Client: The target is the chi subunit of DNA polymerase III: MTEINFHHGAADPLAHACRLLTKAYQRGARVAVTASSSERLAQLDVMLWTYDPLAFVPHARLRAGAAPAERLAPTPIWLLDRAADAPHHEVLVNLGPEVPAGFESFERLFEIVGKDDEERRAGRQRWRYFESRGYEIRPHEVRG

The starting antibody Fv, numbered sequentially along each chain, is: VH: QITLKESGPTLVKPTQTLTLTCTFSGFSLSTDRVILSWIRQPPGKALEWLASIVQKDFNSYNPSLKSRLTVTKDTSKNQVVLTMTNMDPVDTATYYCARFGRGGSVYWGQGTLVTVSS VL: DIQMTQSPSSLSTSVGDRVTITCRASQDNGTRAAWYQQKPGKAPKLLIYDDSKLQSGVASRFSGSGSGTDFTFTISSLQPEDVATYFCQQLYFDRQTFGQGTKLEIK

Modelled complex:
């Protein structure tokens, strides 16, 4: 059963995602990332290579319906339009407002929720979804 | 071969506007994943970051100086221009442009000393 | 804004001695430190990035480490050509912060 980690109260959800992805990469984890839109993933792509510019966190983007290039197969972090297209199933990070379809195939899911009213409302809906289905939810209040 | 060179006036009077140009070669701000920055160093003092520019016209400025700074780019000429208003003698420094990229791909211009004096 | 506090501000020691310089960031952003050498009239030269990775062409007597907000730079055996000022740097997105510098001299 997928482990659910709920990171709420993020002042900047994309910056929090960068820190989380960087730590996951340093620990050798493989991570898939979903968001509310393809444009938001493009913004995260820029933020990831600028987050620590000398180190550069390796990542790739996969549009819906595309196949990953074979030379990119070792890439640890994938920014995906759809979680179902993930090339690996260790960790899923969701920045989107809805429960990501296909999350059940992952070992761990991180839900990131911002501070604004719309994000909190969507976050409560996702929380209720997991709770109603018997998932144990591990909350984490984001500081900053 | 990556190079950067600062050019502009070496003497500016108080209250004047400083305009410095960084001319670079061997990379593209529009396609390469690099950050180009303006950094200054007063004589005998620490380096101070002024501003950065990235691929998509995203500019970032030192908050303590933001009201005085503007960075613009001309990718067709491989130039980035720093404008700093209302110069004061405390702004006397060597001004550098520098490029930062992954794997320790770091390049500095030689710097240009700007003296602010009556 | 992130501040980098570097110590000591100056150091006078002998050829062959071990030199240690530290920087502390005011916040843990999860990013790593870089270390520079600067000689008079010259631009900074990158020695160490990613806390501990040695830049190409830099002598192996230089090393670095980091944990959280605390970063350390070491010269294992000081050489005469190492007389310079040393700076730490942290980059966080497109912003940067530098330590105040350590002036290293030989007795």
């Amino acid at each position: 059963m997928t482990e659910i980690n709920f990171h709420h109260g993020a002042a900047d959800p994309l910056a929090h995602a960068c820190r989380l992805l960087t730590k996951a990469y340093q620990r050798g984890a493989r991570v898939a990332v979903t968001a509310s839109s393809s444009e938001r993933l493009a913004q995260l792509d820029v933020m990831l290579w600028t987050y620590d510019p000398l180190a550069f966190v390796p990542h790739a983007r996969l549009r819906a319906g595309a196949a990953p290039a074979e030379r990119l197969a070792p890439t640890p972090i994938w920014l995906l339009d759809r979680a179902a297209d993930a090339p690996h199933h260790e960790v899923l990070v969701n920045l989107g407002p809805e429960v990501p379809a296909g999350f059940e195939s992952f070992e761990r899911l991180f839900e990131i929720v911002g501070k604004d009213d719309e994000e909190r409302r969507a976050g409560r809906q996702r929380w209720r979804y997991f709770e109603s289905r018997g998932y144990e939810i591990r909350p984490h209040e984001v500081r900053g | 071969q990556i190079t950067l060179k600062e050019s502009g006036p070496t003497l500016v009077k108080p209250t004047q506007t400083l305009t410095l140009t960084c001319t670079f070669s061997g990379f593209s701000l529009s396609t390469d994943r690099v950050i180009l920055s303006w950094i200054r160093q007063p004589p005998g003092k620490a380096l101070e970051w002024l501003a950065s520019i990235v691929q998509k016209d995203f500019n970032s400025y030192n908050p303590s100086l933001k009201s005085r700074l503007t960075v613009t780019k001309d990718t067709s000429k491989n130039q980035v221009v720093l404008t700093m208003t209302n110069m004061d003698p405390v702004d006397t420094a060597t001004y550098y442009c520098a490029r930062f990229g992954r794997g320790g791909s770091v390049y500095w211009g030689q710097g240009t000393l700007v003296t602010v004096s009556s | 804004d992130i501040q980098m506090t570097q110590s000591p501000s100056s150091l006078s020691t002998s050829v062959g001695d071990r030199v240690t310089i530290t920087c502390r960031a005011s916040q843990d952003n999860g990013t790593r430190a870089a270390w520079y050498q600067q000689k008079p009239g010259k631009a900074p030269k990158l020695l160490i990035y990613d806390d501990s990775k040695l830049q190409s062409g830099v002598a192996s007597r230089f090393s670095g480490s980091g944990s959280g907000t605390d970063f350390t730079f070491t010269i294992s055996s000081l050489q005469p050509e190492d007389v310079a000022t040393y700076f730490c740097q942290q980059l966080y997105f497109d912003r940067q912060t530098f330590g105040q510098g350590t002036k290293l001299e030989i007795k």

Consultant: Every structure and binding outcome here is computed rather than measured.

Client: The first variant is light Thr31Ala. The threonine rests against target Tyr51 and Asp52. Is the variant predicted to bind more tightly than the start?

Consultant: No, predicted binding is weaker. No reliable pose emerges, but alanine probably offers too little side chain to fill that spot.

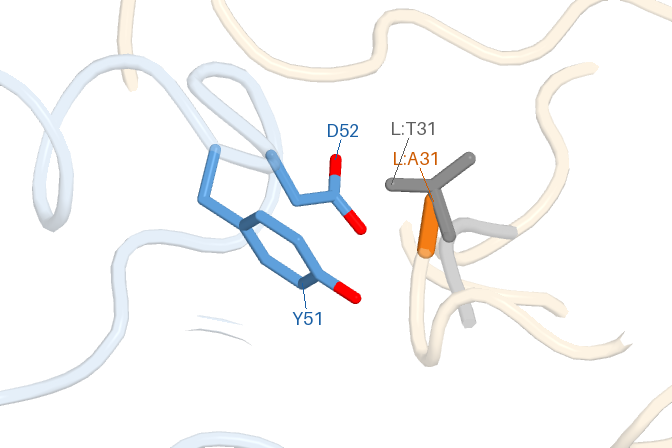
Light Thr31Ala beside target Tyr51 and Asp52, with the old side chain gray, the new one orange and target residues blue. Only one of the repeated predictions is pictured each time, with dashes for its possible hydrogen bonds; the discussion ignores those that don't recur across predictions.

Client: Light Arg32 lies against target Gln26 and has a backbone hydrogen bond with Asp52. Does Arg32Asn gain or lose predicted affinity?

Consultant: It is predicted to lose affinity. Asparagine keeps the backbone bond and adds a hydrogen bond to Asp52, but no longer reaches Gln26. Arginine's length and positive charge may suit this position near an acidic residue.

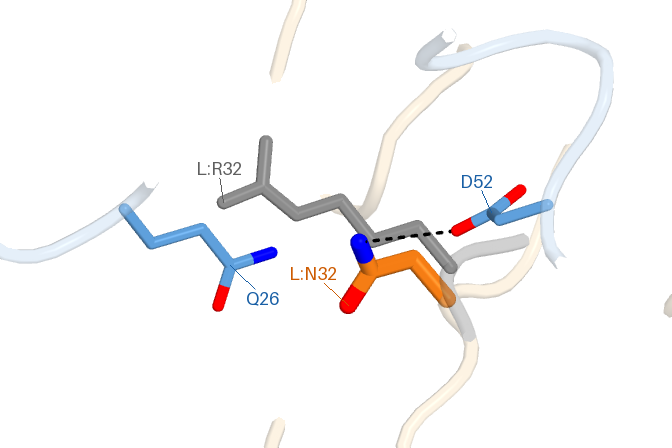
Light Arg32Asn with target Gln26 and Asp52.

Client: Light Phe93 touches target Ala15, Cys18, Met47, Thr50 and Tyr51, and its backbone bonds to those of the last two. Would Phe93Met be a step backward?

Consultant: Yes, modelled binding worsens. The variant cannot be placed with confidence. A flexible methionine probably fills this largely hydrophobic pocket between helices less well than a flat ring.

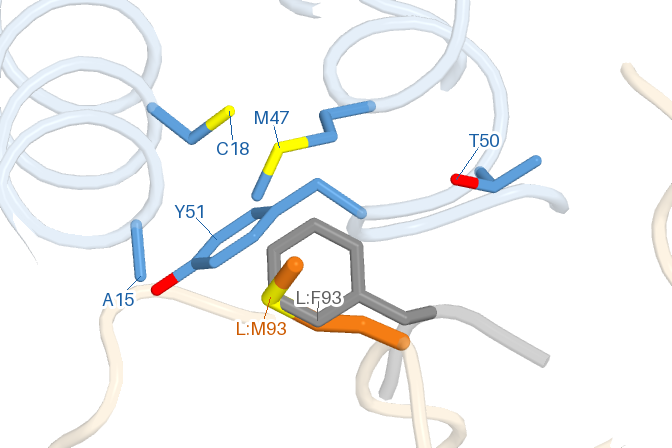
Light Phe93Met with target Ala15, Cys18, Met47, Thr50 and Tyr51.

Client: Heavy Ser30 has no consistent contact with the target. Does Ser30Asp favour or disfavour binding?

Consultant: It does neither in the prediction. Aspartate finds no steady partner either, so its charge probably matters little here. The start remains the running best.

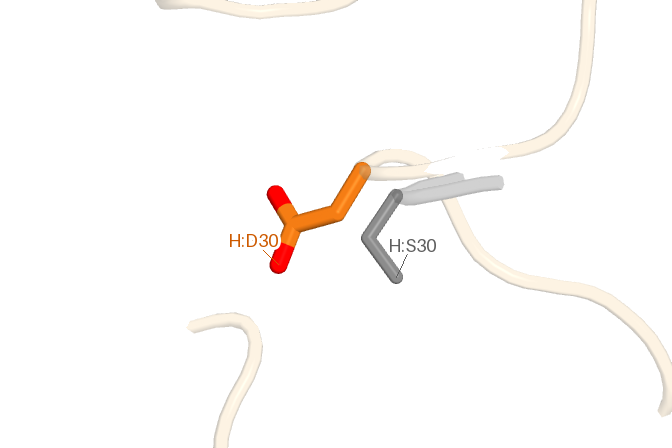
Heavy Ser30Asp, with no target residue close enough to draw.

Client: Heavy Phe100 presses against target Leu54. Weaker or stronger with Phe100Ser?

Consultant: Much weaker, as predicted, and without a dependable pose. A small polar serine presumably cannot replace the hydrophobic cover that the ring gives this loop leucine.

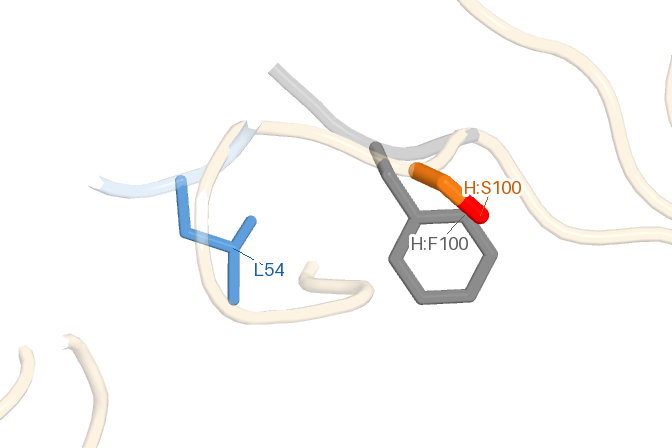
Heavy Phe100Ser laid onto the earlier design's pose, with target Leu54.

Client: Next is heavy Lys56Glu/Arg102Trp. Lys56 has no steady target contact, while Arg102 leans on target Phe56 and bonds backbone to backbone with Pro53. Does this variant bind more tightly than the running best?

Consultant: Yes, it is predicted to bind more tightly, and both substitutions carry forward. Heavy Glu56 makes no steady contact, Trp102 keeps arginine's partners, and light Asp28 gains a salt bridge with target Arg19. An indole may fit against target Phe56 better, but the credit cannot be divided between the substitutions.

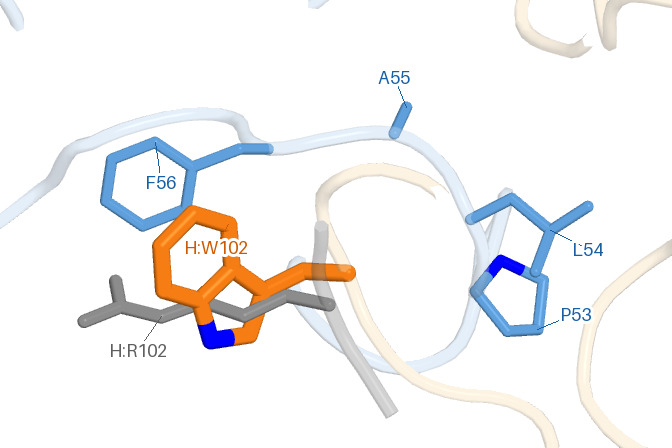
Heavy Arg102Trp with target Pro53, Leu54, Ala55 and Phe56.

Client: Heavy Arg33 forms a salt bridge with target Asp45 and lies against Trp49. Tell me whether Arg33Trp gains or loses affinity.

Consultant: It loses a great deal of predicted affinity. The pose is uncertain, but a neutral, bulky tryptophan cannot form the salt bridge and may also fit poorly.

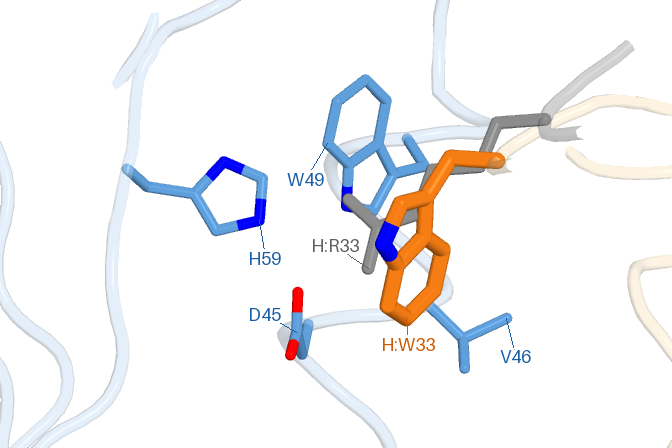
Heavy Arg33Trp with target Asp45, Val46, Trp49 and His59.

Client: Light Leu91 contacts target Pro53 and Leu54. Would Leu91Phe be a step backward?

Consultant: No, a predicted step forward, and it joins the running best. Phenylalanine touches the same residues, so the gain may come from a broader ring fitting more snugly against this hydrophobic stretch of loop.

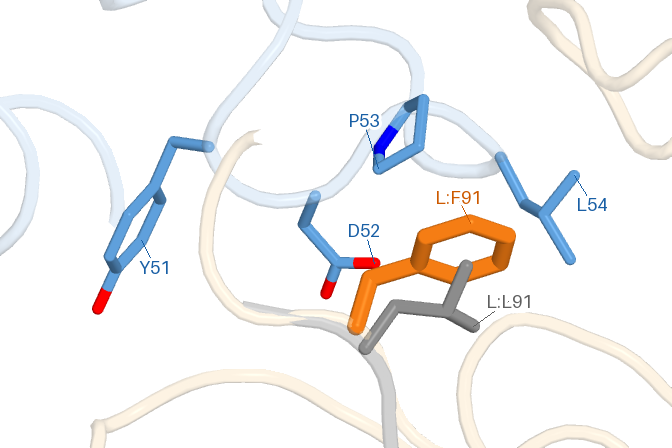
Light Leu91Phe with target Tyr51, Asp52, Pro53 and Leu54.

Client: Heavy Trp102 now touches target Trp49 and Phe56 and bonds to the Pro53 backbone. Light Asn29 has a backbone hydrogen bond with target Tyr51. Does heavy Trp102Pro/light Asn29Ile favour or disfavour binding?

Consultant: It strongly disfavours predicted binding. Pro102 only grazes target Pro53, Leu54 and Phe56, and Ile29 has no steady contact. Light Asp28 loses target Arg19 and light Thr31 loses Tyr51, although light Arg32 picks up Tyr51 and heavy Ile35 picks up Thr50. Proline lacks both a large aromatic surface and a backbone NH, which could explain the loss, but either substitution may contribute.

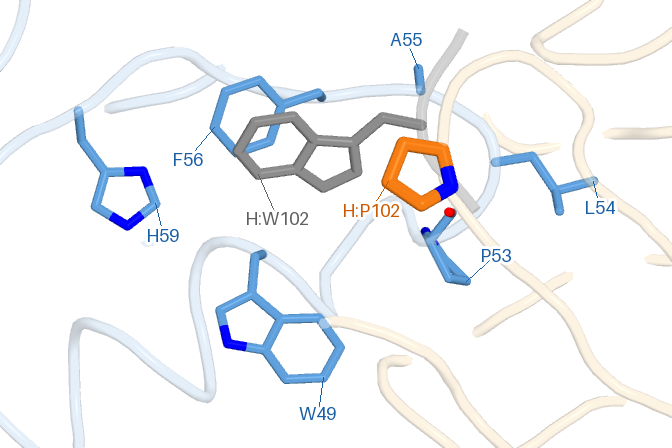
Heavy Trp102Pro with target Trp49, Pro53, Leu54, Ala55, Phe56 and His59.

Client: Heavy Gly104 just brushes target Leu54, while light Phe91 sits against Pro53 and Leu54. Weaker or stronger with heavy Gly104Ala/light Phe91Val?

Consultant: Far weaker in the prediction, with no trustworthy pose. Valine may be too short to reach the target loop, though this pair does not separate its effect from alanine's.

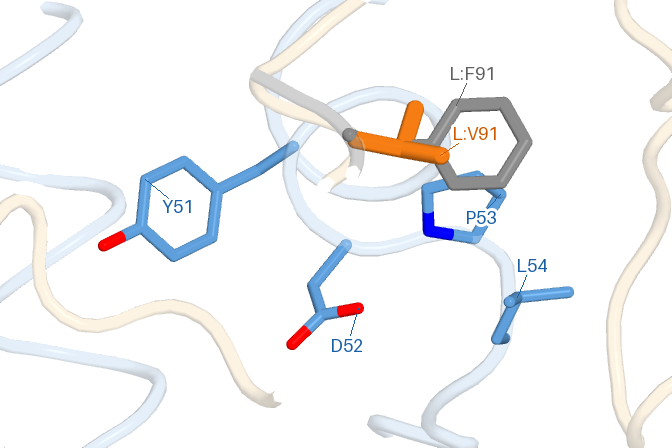
Light Phe91Val with target Tyr51, Asp52, Pro53 and Leu54.

Client: Heavy Arg33Trp comes up again, now alongside light Phe91. The arginine still pairs with target Asp45 and touches Trp49. Does this variant bind more tightly than the running best?

Consultant: No, computed binding is much weaker. Tryptophan retains contact with Trp49 but has no bridge to Asp45. Aromatic contact alone apparently cannot replace arginine's charge and flexible shape.

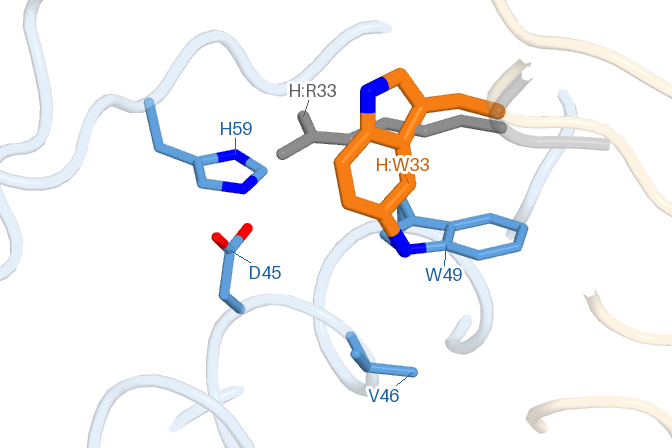
Heavy Arg33Trp near target Asp45, Val46, Trp49 and His59.

Client: Light Thr31 still rests on target Tyr51 and Asp52. Does Thr31Ser gain or lose affinity?

Consultant: Predicted affinity falls sharply. Serine only skims Tyr51, and neighbouring light Arg32 loses its backbone bond with Asp52. Both serine and alanine lack threonine's branching methyl group, which suggests that it helps seat this loop and that a hydroxyl is not enough.

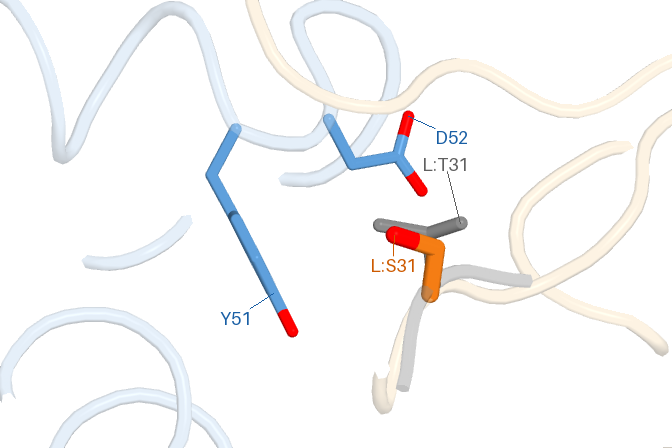
Light Thr31Ser with target Tyr51 and Asp52.

Client: Heavy Gly104 grazes target Leu54. Light Arg32 touches and hydrogen-bonds to target Gln26, and has its backbone bond with Asp52. Would heavy Gly104Leu/light Arg32Phe be a step backward?

Consultant: Yes, binding is expected to worsen. Phe32 contacts target Thr22, Gln26 and Ala55 and keeps the backbone bond, but loses the hydrogen bond to Gln26. Leu104 has no steady partner. Heavy Phe100 leaves target Leu54, and heavy Trp102 and Gly103 lose their backbone bonds to Pro53 and Leu54. In exchange, Trp102 reaches target Pro58 and His59, and heavy Ile35 reaches Trp49. The added packing may not repay the lost polar interactions, but this variant alone cannot assign blame.

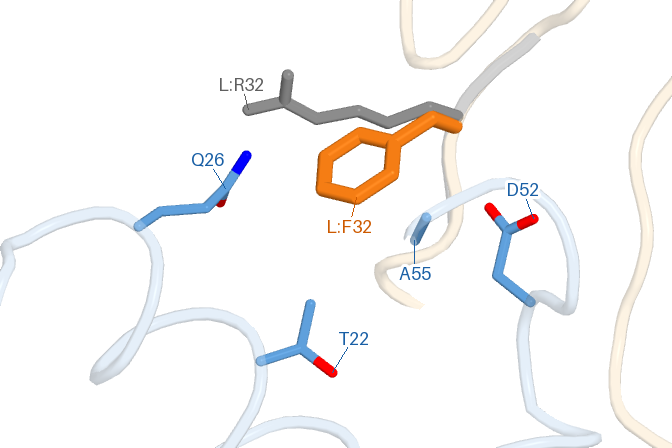
Light Arg32Phe with target Thr22, Gln26, Asp52 and Ala55.

Client: Heavy Gln55 lies against target Trp49. Does Gln55Trp favour or disfavour binding?

Consultant: Neither, by prediction, so glutamine stays. Tryptophan spreads over target Val46, Trp49 and Thr50, while heavy Ile35 gains Thr50 and heavy Glu56 gains Val46. However, heavy Arg33 loses its bridge to Asp45, and heavy Val54 leaves Trp49. The gains and losses plausibly cancel.

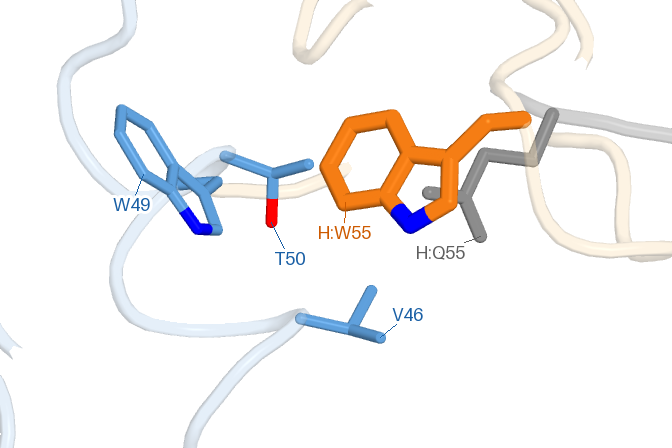
Heavy Gln55Trp with target Val46, Trp49 and Thr50.

Client: Now heavy Gly104Leu comes alone, replacing the glycine that brushes target Leu54. Weaker or stronger?

Consultant: Neither; predicted binding is about the same, and glycine stays. Leucine grazes target Phe56 and heavy Ile35 gains Trp49. Heavy Phe100 again leaves Leu54, and heavy Trp102 and Gly103 again lose their backbone bonds. The contacts do not explain why this costs so little. The result does point to light Arg32Phe as the liability in the earlier pair and, less directly, to light Phe91Val in its pair.

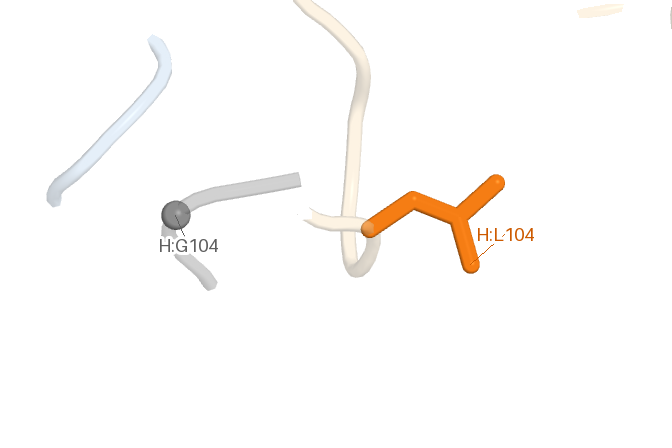
Heavy Gly104Leu, with the old binder laid onto the new pose and no target residue close enough to draw.

Client: Light Asp94 makes only glancing contact with target Thr50. Does Asp94Gly bind more tightly than the running best?

Consultant: Yes, modelled binding is tighter, and the substitution is kept. Gly94 forms a backbone-to-backbone hydrogen bond with Thr50. Heavy Arg33, Ile35 and Phe58 gain contact with target Phe56, Thr50 and Val46 respectively, although light Asp28 loses its salt bridge with Arg19. Glycine's flexibility probably lets the loop settle closer to the end of the target helix.

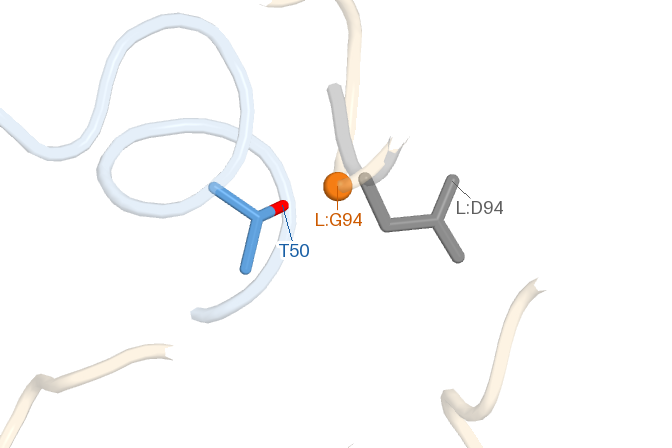
Light Asp94Gly with target Thr50.

Client: Heavy Phe58 touches target Val46 and Thr50. Would Phe58Leu be a step backward?

Consultant: No, the prediction is more like standing still, so phenylalanine stays. Leucine keeps Val46 but loses Thr50, and light Asp28 regains its bridge with target Arg19. A smaller hydrophobic side chain seems adequate here.

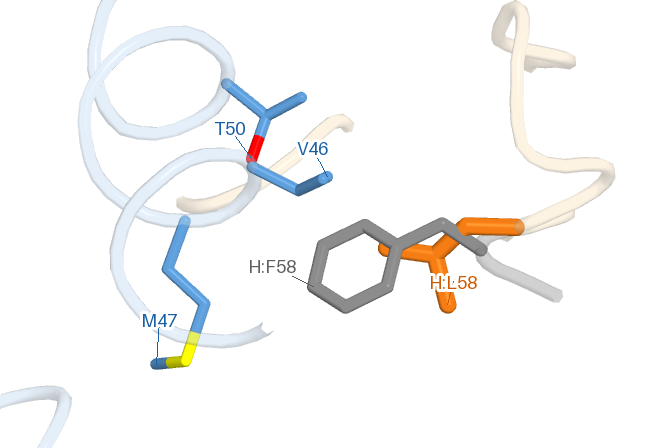
Heavy Phe58Leu with target Val46, Met47 and Thr50.

Client: Which design is best overall?

Consultant: The one carrying heavy Lys56Glu/Arg102Trp and light Leu91Phe/Asp94Gly. It is predicted to bind far better than the start, with a confidently modelled interface. Its sequence is: VH: QITLKESGPTLVKPTQTLTLTCTFSGFSLSTDRVILSWIRQPPGKALEWLASIVQEDFNSYNPSLKSRLTVTKDTSKNQVVLTMTNMDPVDTATYYCARFGWGGSVYWGQGTLVTVSS VL: DIQMTQSPSSLSTSVGDRVTITCRASQDNGTRAAWYQQKPGKAPKLLIYDDSKLQSGVASRFSGSGSGTDFTFTISSLQPEDVATYFCQQFYFGRQTFGQGTKLEIK

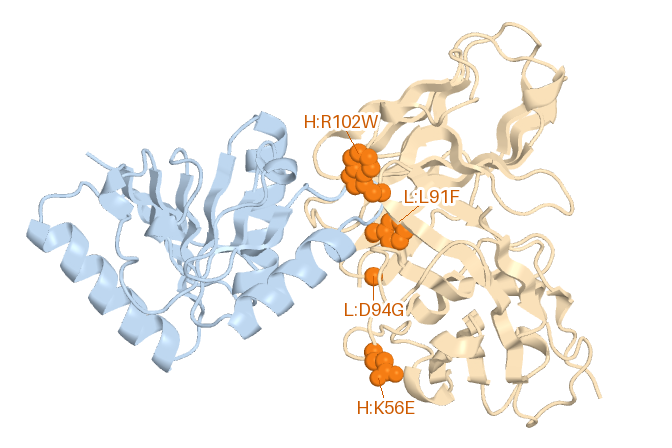
The final complex, with the target pale blue, the binder pale orange and side chains that differ from the start as orange spheres.

Client: What does this target want from a binder?

Consultant: The predictions favour hydrophobic cover and backbone hydrogen bonds along the target loop from Pro53 to Phe56. Phenylalanines at light 91 and heavy 100 provide cover, as does heavy Trp102, though its benefit is seen only in a paired substitution. Heavy residues 102 to 104 supply the backbone bonds.

On the neighbouring helices, they favour an aromatic ring at light 93 among target Ala15, Cys18, Met47 and Tyr51, glycine at light 94 to bond with Thr50, and arginine at heavy 33 for Asp45 and Trp49. Light 31 does best with threonine against target Tyr51 and Asp52. Light 32 does best with arginine, although it shows no steady contact in the final model.

The predictions argue against shrinking light 31, light 91 or heavy 100, removing the ring at light 93, putting tryptophan at heavy 33, or combining heavy Pro102 with light Ile29. Extra bulk at heavy 55 or 104 brings no predicted gain, apparently because it trades existing contacts for new ones.